The target is a Roadblock/LAMTOR2 domain-containing protein from Archaea. Its binding site is a β-strand and the loops at either end, and the binder is a nanobody that lays its CDR3 along that strand. Every structure and binding change here is a computational prediction, not an observation.

Target sequence: MEQRVLDGLLATEGVLQVALLDRDGLVTCTAPRHDDTVERLGQAVGPLDASKQSRITLHGEHGCVMAQSLKGGRVLILKCETGVNLGRIRGDFDQAIAAFDAAVL

Starting nanobody: EVQLQASGGGLVQAGGSLRLSCAASGSNFRIIYMAWYRQSPGKERELVAKSEGGSTEYADSVKGRFTISNDAAKNTVDLQMNSLKPEDTAVYYCNAFFRILGSSIIEYEEVWGQGTQVTVSS

Co-folded model of the target and the binder:
């Protein structure tokens, strides 16, 4: 289920990388797989407020990084290209978050 | 969407002064902090000055020469640069970190301005 959600999010136009981190900040799932740069995404967003659902969006020269805390202390991270439809990406990001939050097992 | 507009760069003689200005525009946001960074060729981008609430922070290399000031009502931050030296030559970038208002969650965003060249000739 987790990989399927990430693969779906990766398929959104302009999305480059997606990762799921556990409450200790360790990467547990990625799309695409075996991407050495995924760990750097987790470090780039810094600490999110673990007591509340919160989102950070960072714009850089080579892309945009979006990260949100999930129920249960996990974090969903997405990197996308510059100049993309951020509204569409935010919508798909929200759907993925809803899927993870609904599946709290 | 919040955008930053920076201005005030240029060429100046050593010992001279320049004032940079940066304005954040958009709707439904609240600035947490604004900052100036600079980057010289072949070097990493470095913090020059940061204004967060009532607090200011400066790089050691500019303390006593540069002054950051903000106008919260206008969402602007200015950098007064006095006693300029050739090593202050760089592209200066405005940076802002802000909260998105009206969201159902706590949401923050960071954006950068385009940069403005400052050149200090000896």
């Amino acid at each position: 289920m987790e990989q399927r959600v990430l693969d779906g999010l990766l398929a959104t136009e302009g999305v480059l990388q997606v990762a799921l981190l556990d409450r200790d900040g360790l990467v547990t799932c990625t799309a695409p797989r075996h991407d050495d740069t995924v760990e750097r995404l987790g470090q780039a967003v810094g600490p999110l407020d673990a007591s509340k659902q919160s989102r950070i969006t960072l714009h850089g020269e080579h892309g945009c990084v979006m990260a949100q805390s999930l129920k249960g202390g996990r974090v969903l991270i997405l990197k996308c290209e510059t100049g993309v439809n951020l509204g569409r990406i935010r919508g798909d990001f929200d759907q993925a978050i809803a899927a993870f939050d609904a599946a709290v097992l | 969407e919040v955008q930053l507009q920076a201005s005030g760069g240029g060429l100046v003689q050593a010992g001279g002064s320049l004032r940079l200005s940066c304005a954040a525009s958009g709707s439904n946001f609240r600035i947490i902090y604004m900052a100036w960074y600079r980057q010289s060729p072949g070097k990493e981008r470095e913090l020059v000055a940061k204004s967060e609430g009532g607090s200011t922070e400066y790089a050691d290399s500019v303390k006593g020469r540069f002054t950051i000031s903000n106008d919260a009502a206008k969402n602007t931050v200015d950098l007064q640069m006095n006693s300029l030296k050739p090593e202050d030559t760089a592209v200066y970038y405005c940076n802002a970190f802000f909260r998105i208002l009206g969201s159902s969650i706590i949401e923050y965003e960071e954006v950068w301005g385009q940069g403005t060249q400052v050149t200090v000739s000896s």

Numbering is sequential along each chain, without an antibody scheme. Initially, binder residues I105 to V111 run beside target residues K52 to H59. Binder I106, Y108 and E110 make backbone hydrogen bonds to the target, much as neighbouring strands do in a sheet. This is the first working design.

## Variant 1: positions 105 and 108

Put simply, I105->L with Y108->I is predicted to make the binder stick far less tightly. Binder I105 rests against target Q53, while Y108 covers target I56 and bonds to the backbone of R55 and T57. Both replacements are hydrophobic, but they alter the branching and remove a ring, so shape may matter. The variant has no reliable placement in which to check this.

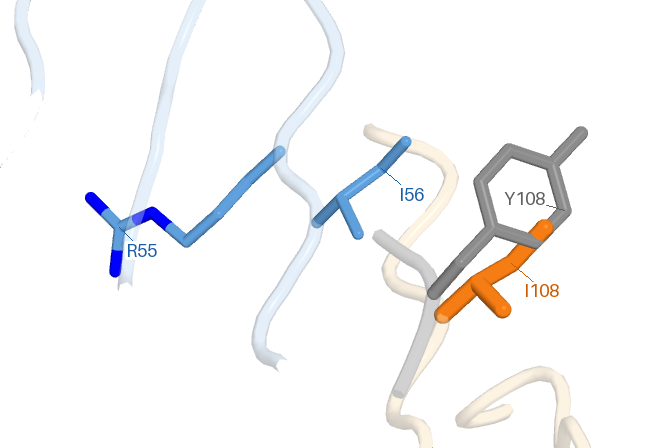
Y108->I laid onto the earlier pose near target R55 and I56, with the old side chain gray, the new one orange and target residues blue. These views use one predicted model apiece and draw its polar contacts as dashes; the text goes by what most predictions agree on, which may be fewer bonds.

## Variant 2: positions 106 and 108

With I106->N and Y108->Q, predicted affinity rises above that of the working design. Binder N106 keeps the backbone bonds to target Q53 and R55 and the contact with S54, though not with K52. Q108 keeps its backbone bonds but leaves target I56. An amide may suit the polar surroundings of 106, although lost contacts hardly explain a gain. Both mutations carry forward.

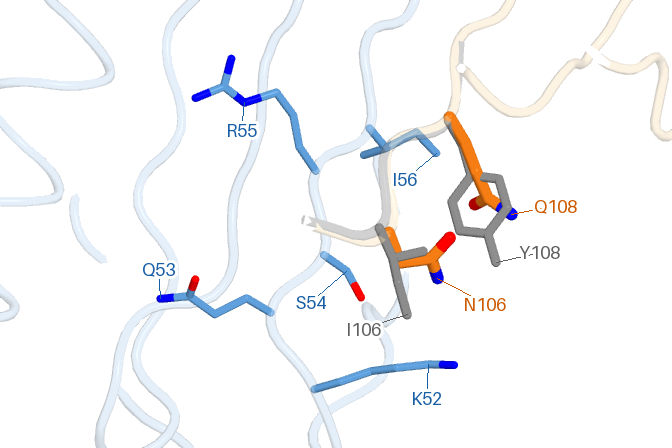
I106->N and Y108->Q beside target K52, Q53, S54, R55 and I56.

## Variant 3: positions 97 and 110

After F97->Y and E110->N, modelled binding improves. The binder's ring at 97, also in CDR3, moves from target I56 to L58. N110 keeps the backbone bond to target T57 and the L58 contact, and now lies against H59, replacing a backbone-to-backbone bond with another hydrogen bond to that residue's main chain.

The binder's framework joins in too: Q39 hydrogen-bonds to target E61, and W112 meets H59. This broader interface plausibly explains the gain, though neither mutation can take the credit alone. Both enter the working design.

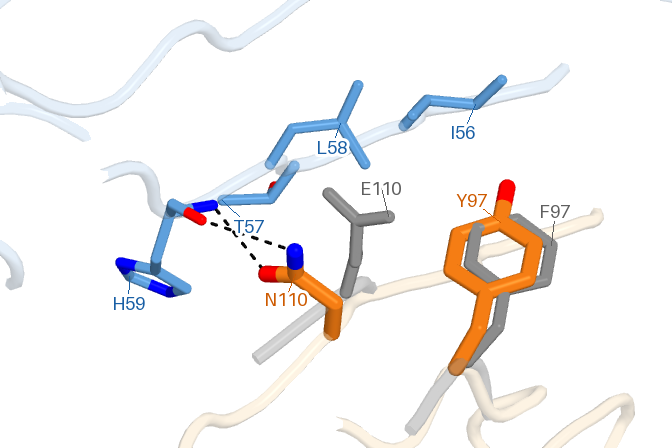
E110->N and F97->Y beside target I56, T57, L58 and H59.

## Variant 4: positions 106 and 109

When N106->V and E109->L are introduced, predicted binding is greatly weakened. In the current working design, binder N106 touches target K52 as well as S54, and E109 lies across T57 and H59, hydrogen-bonding to H59 and forming a salt bridge with R90 on a target helix. Leucine can make neither polar interaction, a likely cost, but the variant's position is too uncertain to confirm it.

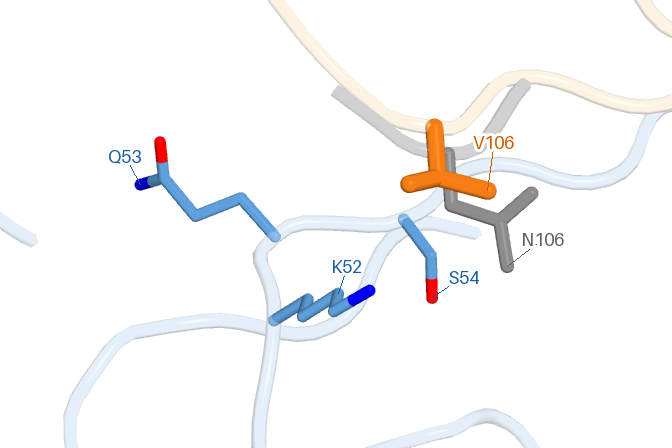
N106->V near target K52, Q53 and S54.

## Variant 5: positions 107 and 110

Our calculations indicate that E107->Y with N110->Y strongly disfavors complex formation. Binder E107 lies against target R55, where a negative charge seems appropriate, and N110 sits beside L58 and H59. Tyrosines remove that charge and add bulk. Either could hurt, and no dependable complex emerges to distinguish them.

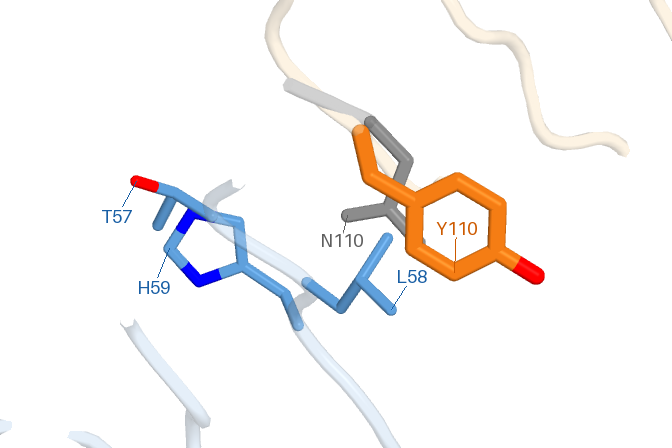
N110->Y laid onto the earlier pose near target T57, L58 and H59.

## Variant 6: positions 107 and 110

Grafting E107->D and N110->P onto the working design sharply loosens its predicted grip. Aspartate keeps the charge beside target R55 but shortens its reach. Proline has no backbone NH and restricts the chain, an awkward match for a position that pairs with target T57. With the binding arrangement unresolved, these remain chemical inferences.

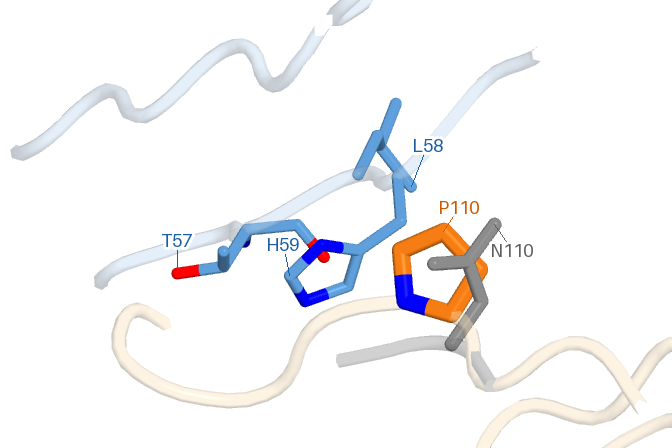
N110->P laid onto the earlier pose near target T57, L58 and H59.

## Variant 7: positions 97 and 105

Y97->L with I105->V makes the binder stick much less tightly in the model. Binder V105 still meets target Q53, but L97 leaves L58 and only grazes I56. Target E61 loses binder Q39, and H59 loses some of its contact with binder E109 and N110. New links, including a salt bridge from binder R45 to target E61, apparently do not compensate.

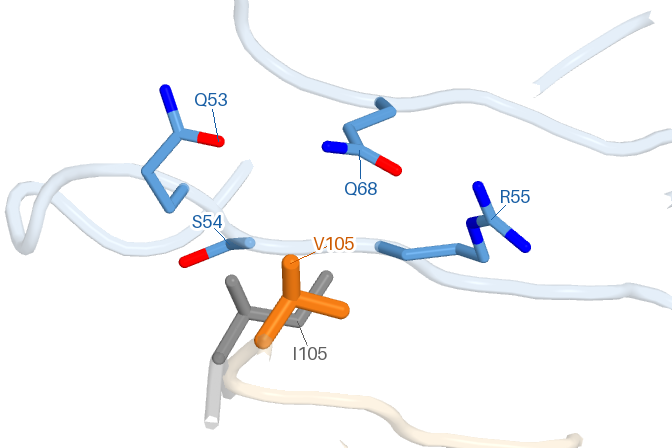
I105->V near target Q53, S54, R55 and Q68.

## Variant 8: positions 106 and 110

The computed affinity of the N106->H, N110->L variant sinks below that of the working design. Both positions pair with the target backbone, but binder H106 loses target K52, and L110 no longer lies against H59. Binder Y97 and W112 lose their contacts, while R45 replaces Q39 at target E61. Strand pairing alone seems insufficient to preserve the fit.

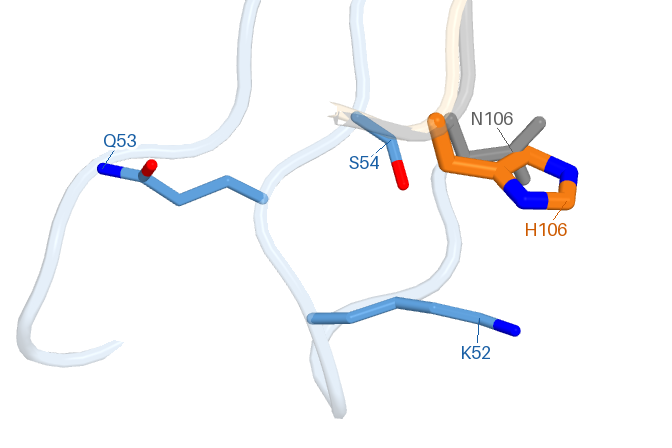
N106->H near target K52, Q53 and S54.

## Variant 9: positions 106 and 109

After N106->G and E109->Y, predicted binding deteriorates severely. Glycine removes the binder side chain touching target K52 and S54 and makes the backbone more flexible. Tyrosine cannot supply the charge that pairs with target R90. Both are plausible costs, but the model cannot place this variant with any certainty.

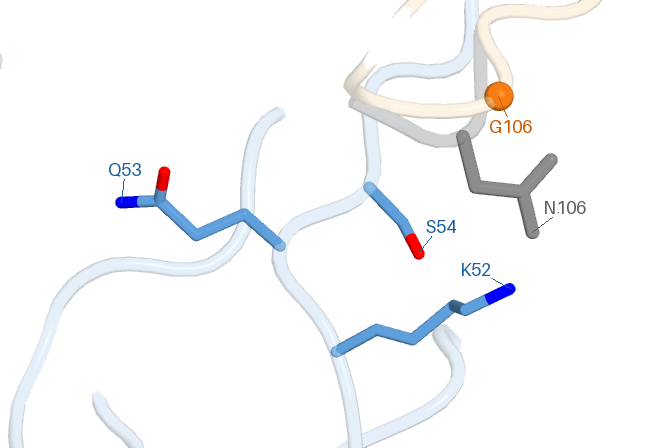
N106->G laid onto the earlier pose near target K52, Q53 and S54.

## Variant 10: positions 105 and 106

When I105->Q and N106->S are introduced, modelled binding is much weaker. Glutamine replaces the binder's hydrophobic contact with target Q53, and serine offers less reach toward K52. No trustworthy arrangement results, so the cause is unclear, but polar side chains are evidently not interchangeable here.

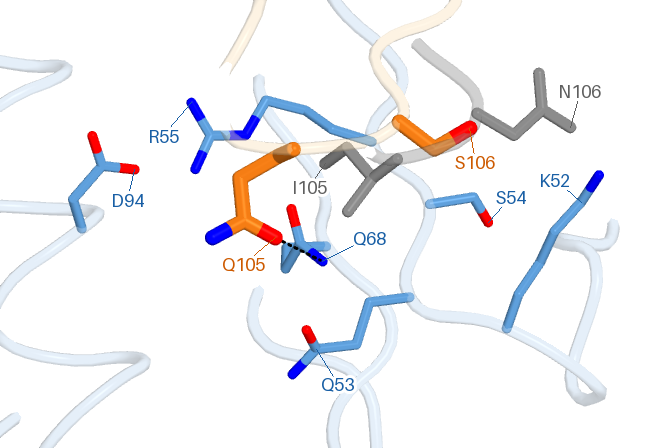
N106->S and I105->Q near target K52, Q53, S54, R55, Q68 and D94.

## Variant 11: positions 105 and 109

The calculations indicate that I105->L with E109->Q heavily disfavors the complex. The binder shifts, and L105 spreads from target Q53 onto S54 and R55. Q109 retains target T57 but loses H59 and the R90 salt bridge. Glutamine is nearly the shape of glutamate, so charge may matter, although the leucine could also drive the shift.

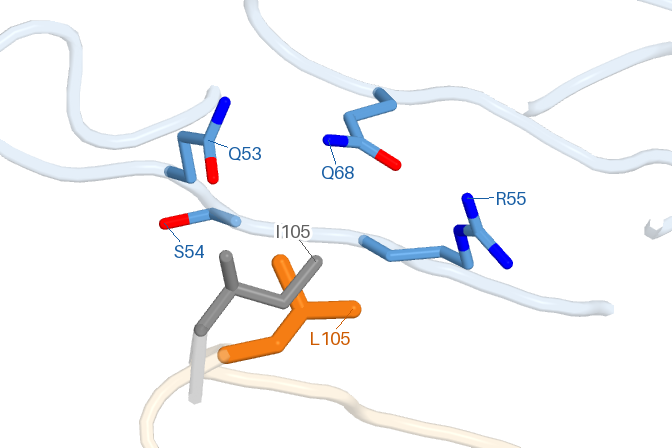
I105->L near target Q53, S54, R55 and Q68.

## Variant 12: positions 97 and 106

Grafting on Y97->T and N106->T greatly loosens the modelled grip. Binder T97, seemingly too short to reach target L58, makes no lasting contact. T106 preserves the backbone bonds but loses target K52. Binder Q39 also parts from target E61, and E109 no longer lies against T57 and H59, so the effects reach beyond the mutated positions.

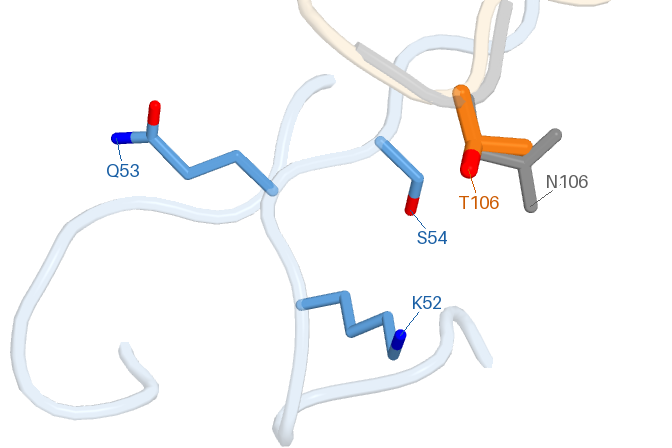
N106->T near target K52, Q53 and S54.

## Variant 13: positions 105 and 109

In short, I105->H with E109->L is expected to make the binder stick far less tightly. Histidine puts a polar ring where the binder meets target Q53, and leucine again removes the carboxylate serving H59 and R90. The predicted geometry is too doubtful to divide the blame.

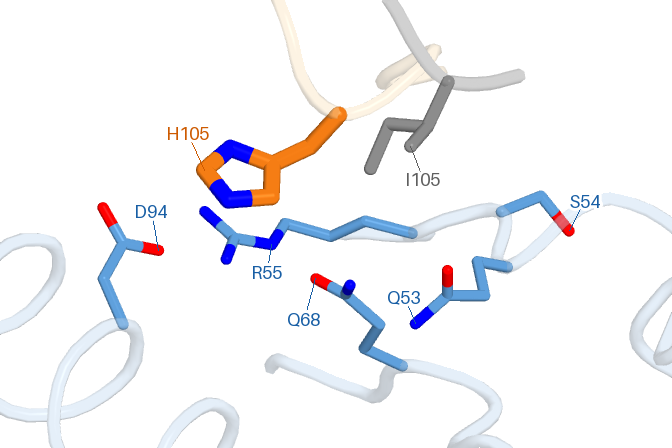
I105->H near target Q53, S54, R55, Q68 and D94.

## Variant 14: positions 106 and 109

With N106->K and E109->D, predicted affinity falls far below that of the working design. Lysine brings a positive charge near target K52, and the shorter aspartate may not reach target R90. Both ideas are tentative, since the variant does not settle convincingly on the target.

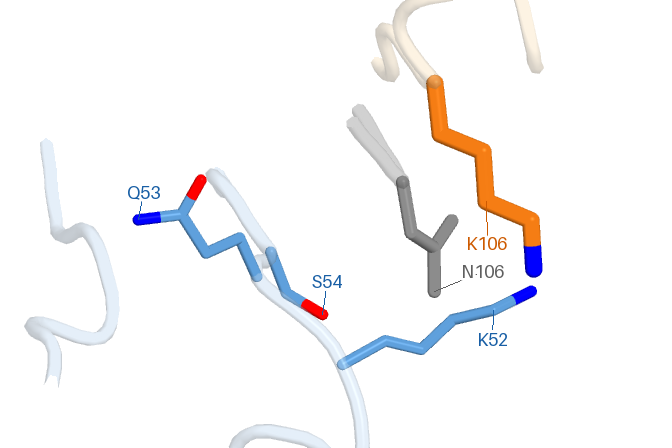
N106->K laid onto the earlier pose near target K52, Q53 and S54.

## Variant 15: positions 106 and 109

After N106->D and E109->D, computed binding deteriorates sharply. Binder D106 keeps its backbone bonds and gains a salt bridge with target K52. D109 still touches target T57 and hydrogen-bonds to H59, but no longer lies against H59 or bridges to R90. Since aspartate at 109 accompanies a large predicted loss with either charge at 106, length probably matters at 109.

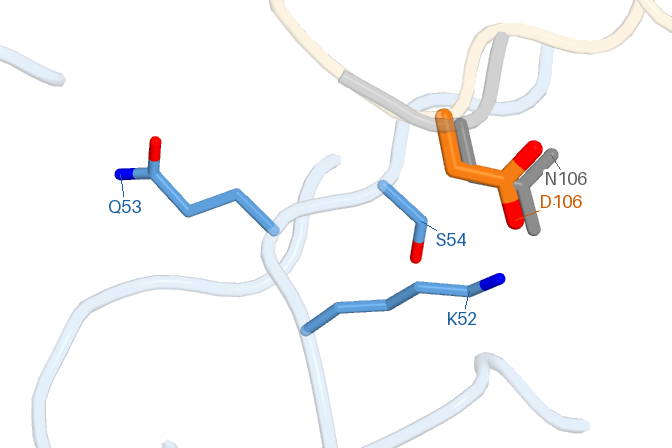
N106->D near target K52, Q53 and S54.

## Variant 16: positions 105 and 110

When I105->H and N110->M are introduced, predicted binding weakens greatly. Binder H105 moves from target Q53 to Q68. M110 pairs with the target backbone and touches L58, but binder residues 109, 110 and 112 stop lying against H59. Binder R45 again replaces Q39 at target E61, a rearrangement resembling that seen with leucine at 110.

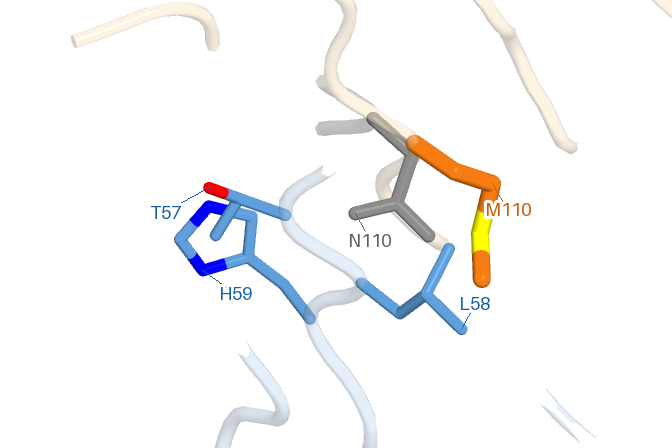
N110->M near target T57, L58 and H59.

## Variant 17: positions 109 and 110

Our calculations indicate that E109->N with N110->S strongly disfavors binding. Both binder side chains get shorter, and 109 loses its charge. That could undo the links to target H59 and R90, though the model offers no credible complex to inspect.

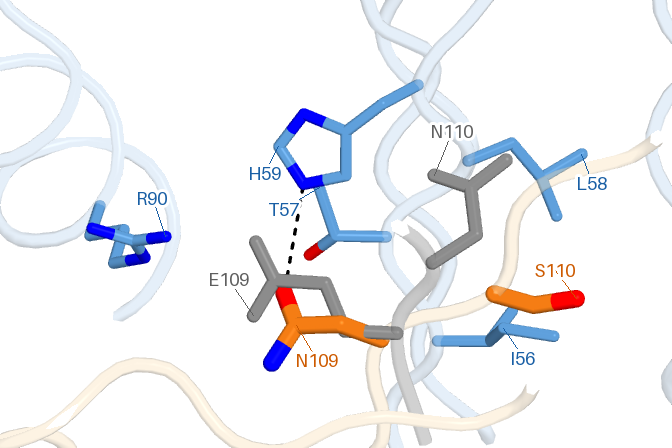
N110->S and E109->N near target I56, T57, L58, H59 and R90.

## Variant 18: positions 98 and 108

Grafting F98->Y and Q108->Y onto the working design improves its predicted grip. Binder Y108, the original residue, keeps the backbone bonds to target R55 and T57 and regains I56, whose hydrophobic side chain suits a ring. Position 98 has no persistent target contact before or after. The restored I56 contact is the visible explanation, but an indirect effect of Y98 cannot be excluded. Both mutations are kept.

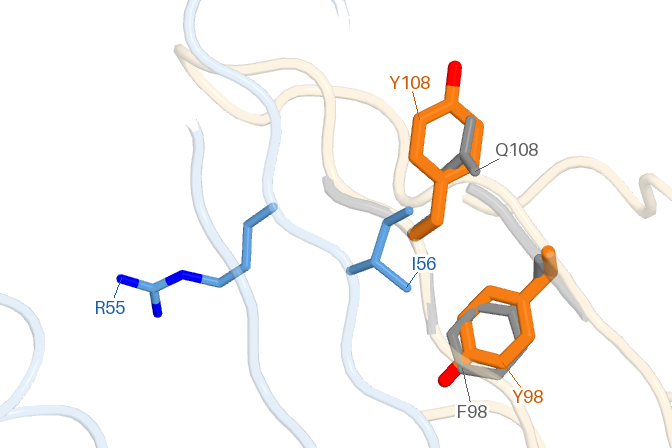
Q108->Y and F98->Y near target R55 and I56.

## What this target wants

Variant 18 is the best design overall, with a confidently modelled interface and far better predicted binding than the start. Its net mutations are F97->Y, F98->Y, I106->N and E110->N.

Final nanobody: EVQLQASGGGLVQAGGSLRLSCAASGSNFRIIYMAWYRQSPGKERELVAKSEGGSTEYADSVKGRFTISNDAAKNTVDLQMNSLKPEDTAVYYCNAYYRILGSSINEYENVWGQGTQVTVSS

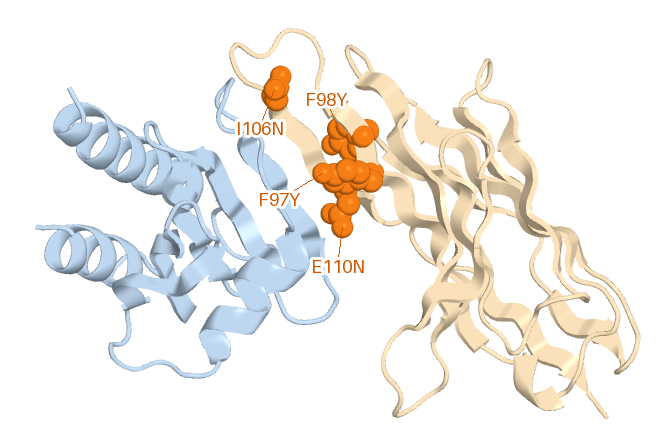
The final complex, with the target pale blue, the binder pale orange and side chains that differ from the start as orange spheres.

The predictions favor a CDR3 that pairs with the target strand through binder positions 106, 108 and 110. They favor asparagine at 106, beside target K52 and S54, and at 110, beside L58 and H59. Between these, they favor tyrosine at 108 over target I56 and glutamate at 109, which has both the charge and the length to engage H59 and R90. Binder Y97 on target L58, I105 on Q53 and E107 on R55 complete the CDR3 interface, supported by framework Q39 at target E61 and W112 at H59.

They disfavor shortening or neutralizing binder E109, replacing I105 even conservatively, removing the ring at 97, and putting proline or a large hydrophobic residue at 110. Because every mutation was tested with a partner, these preferences are inferences from pairs. Across them, an extra salt bridge or backbone bond does not make up for predicted losses around target L58, H59 and R90.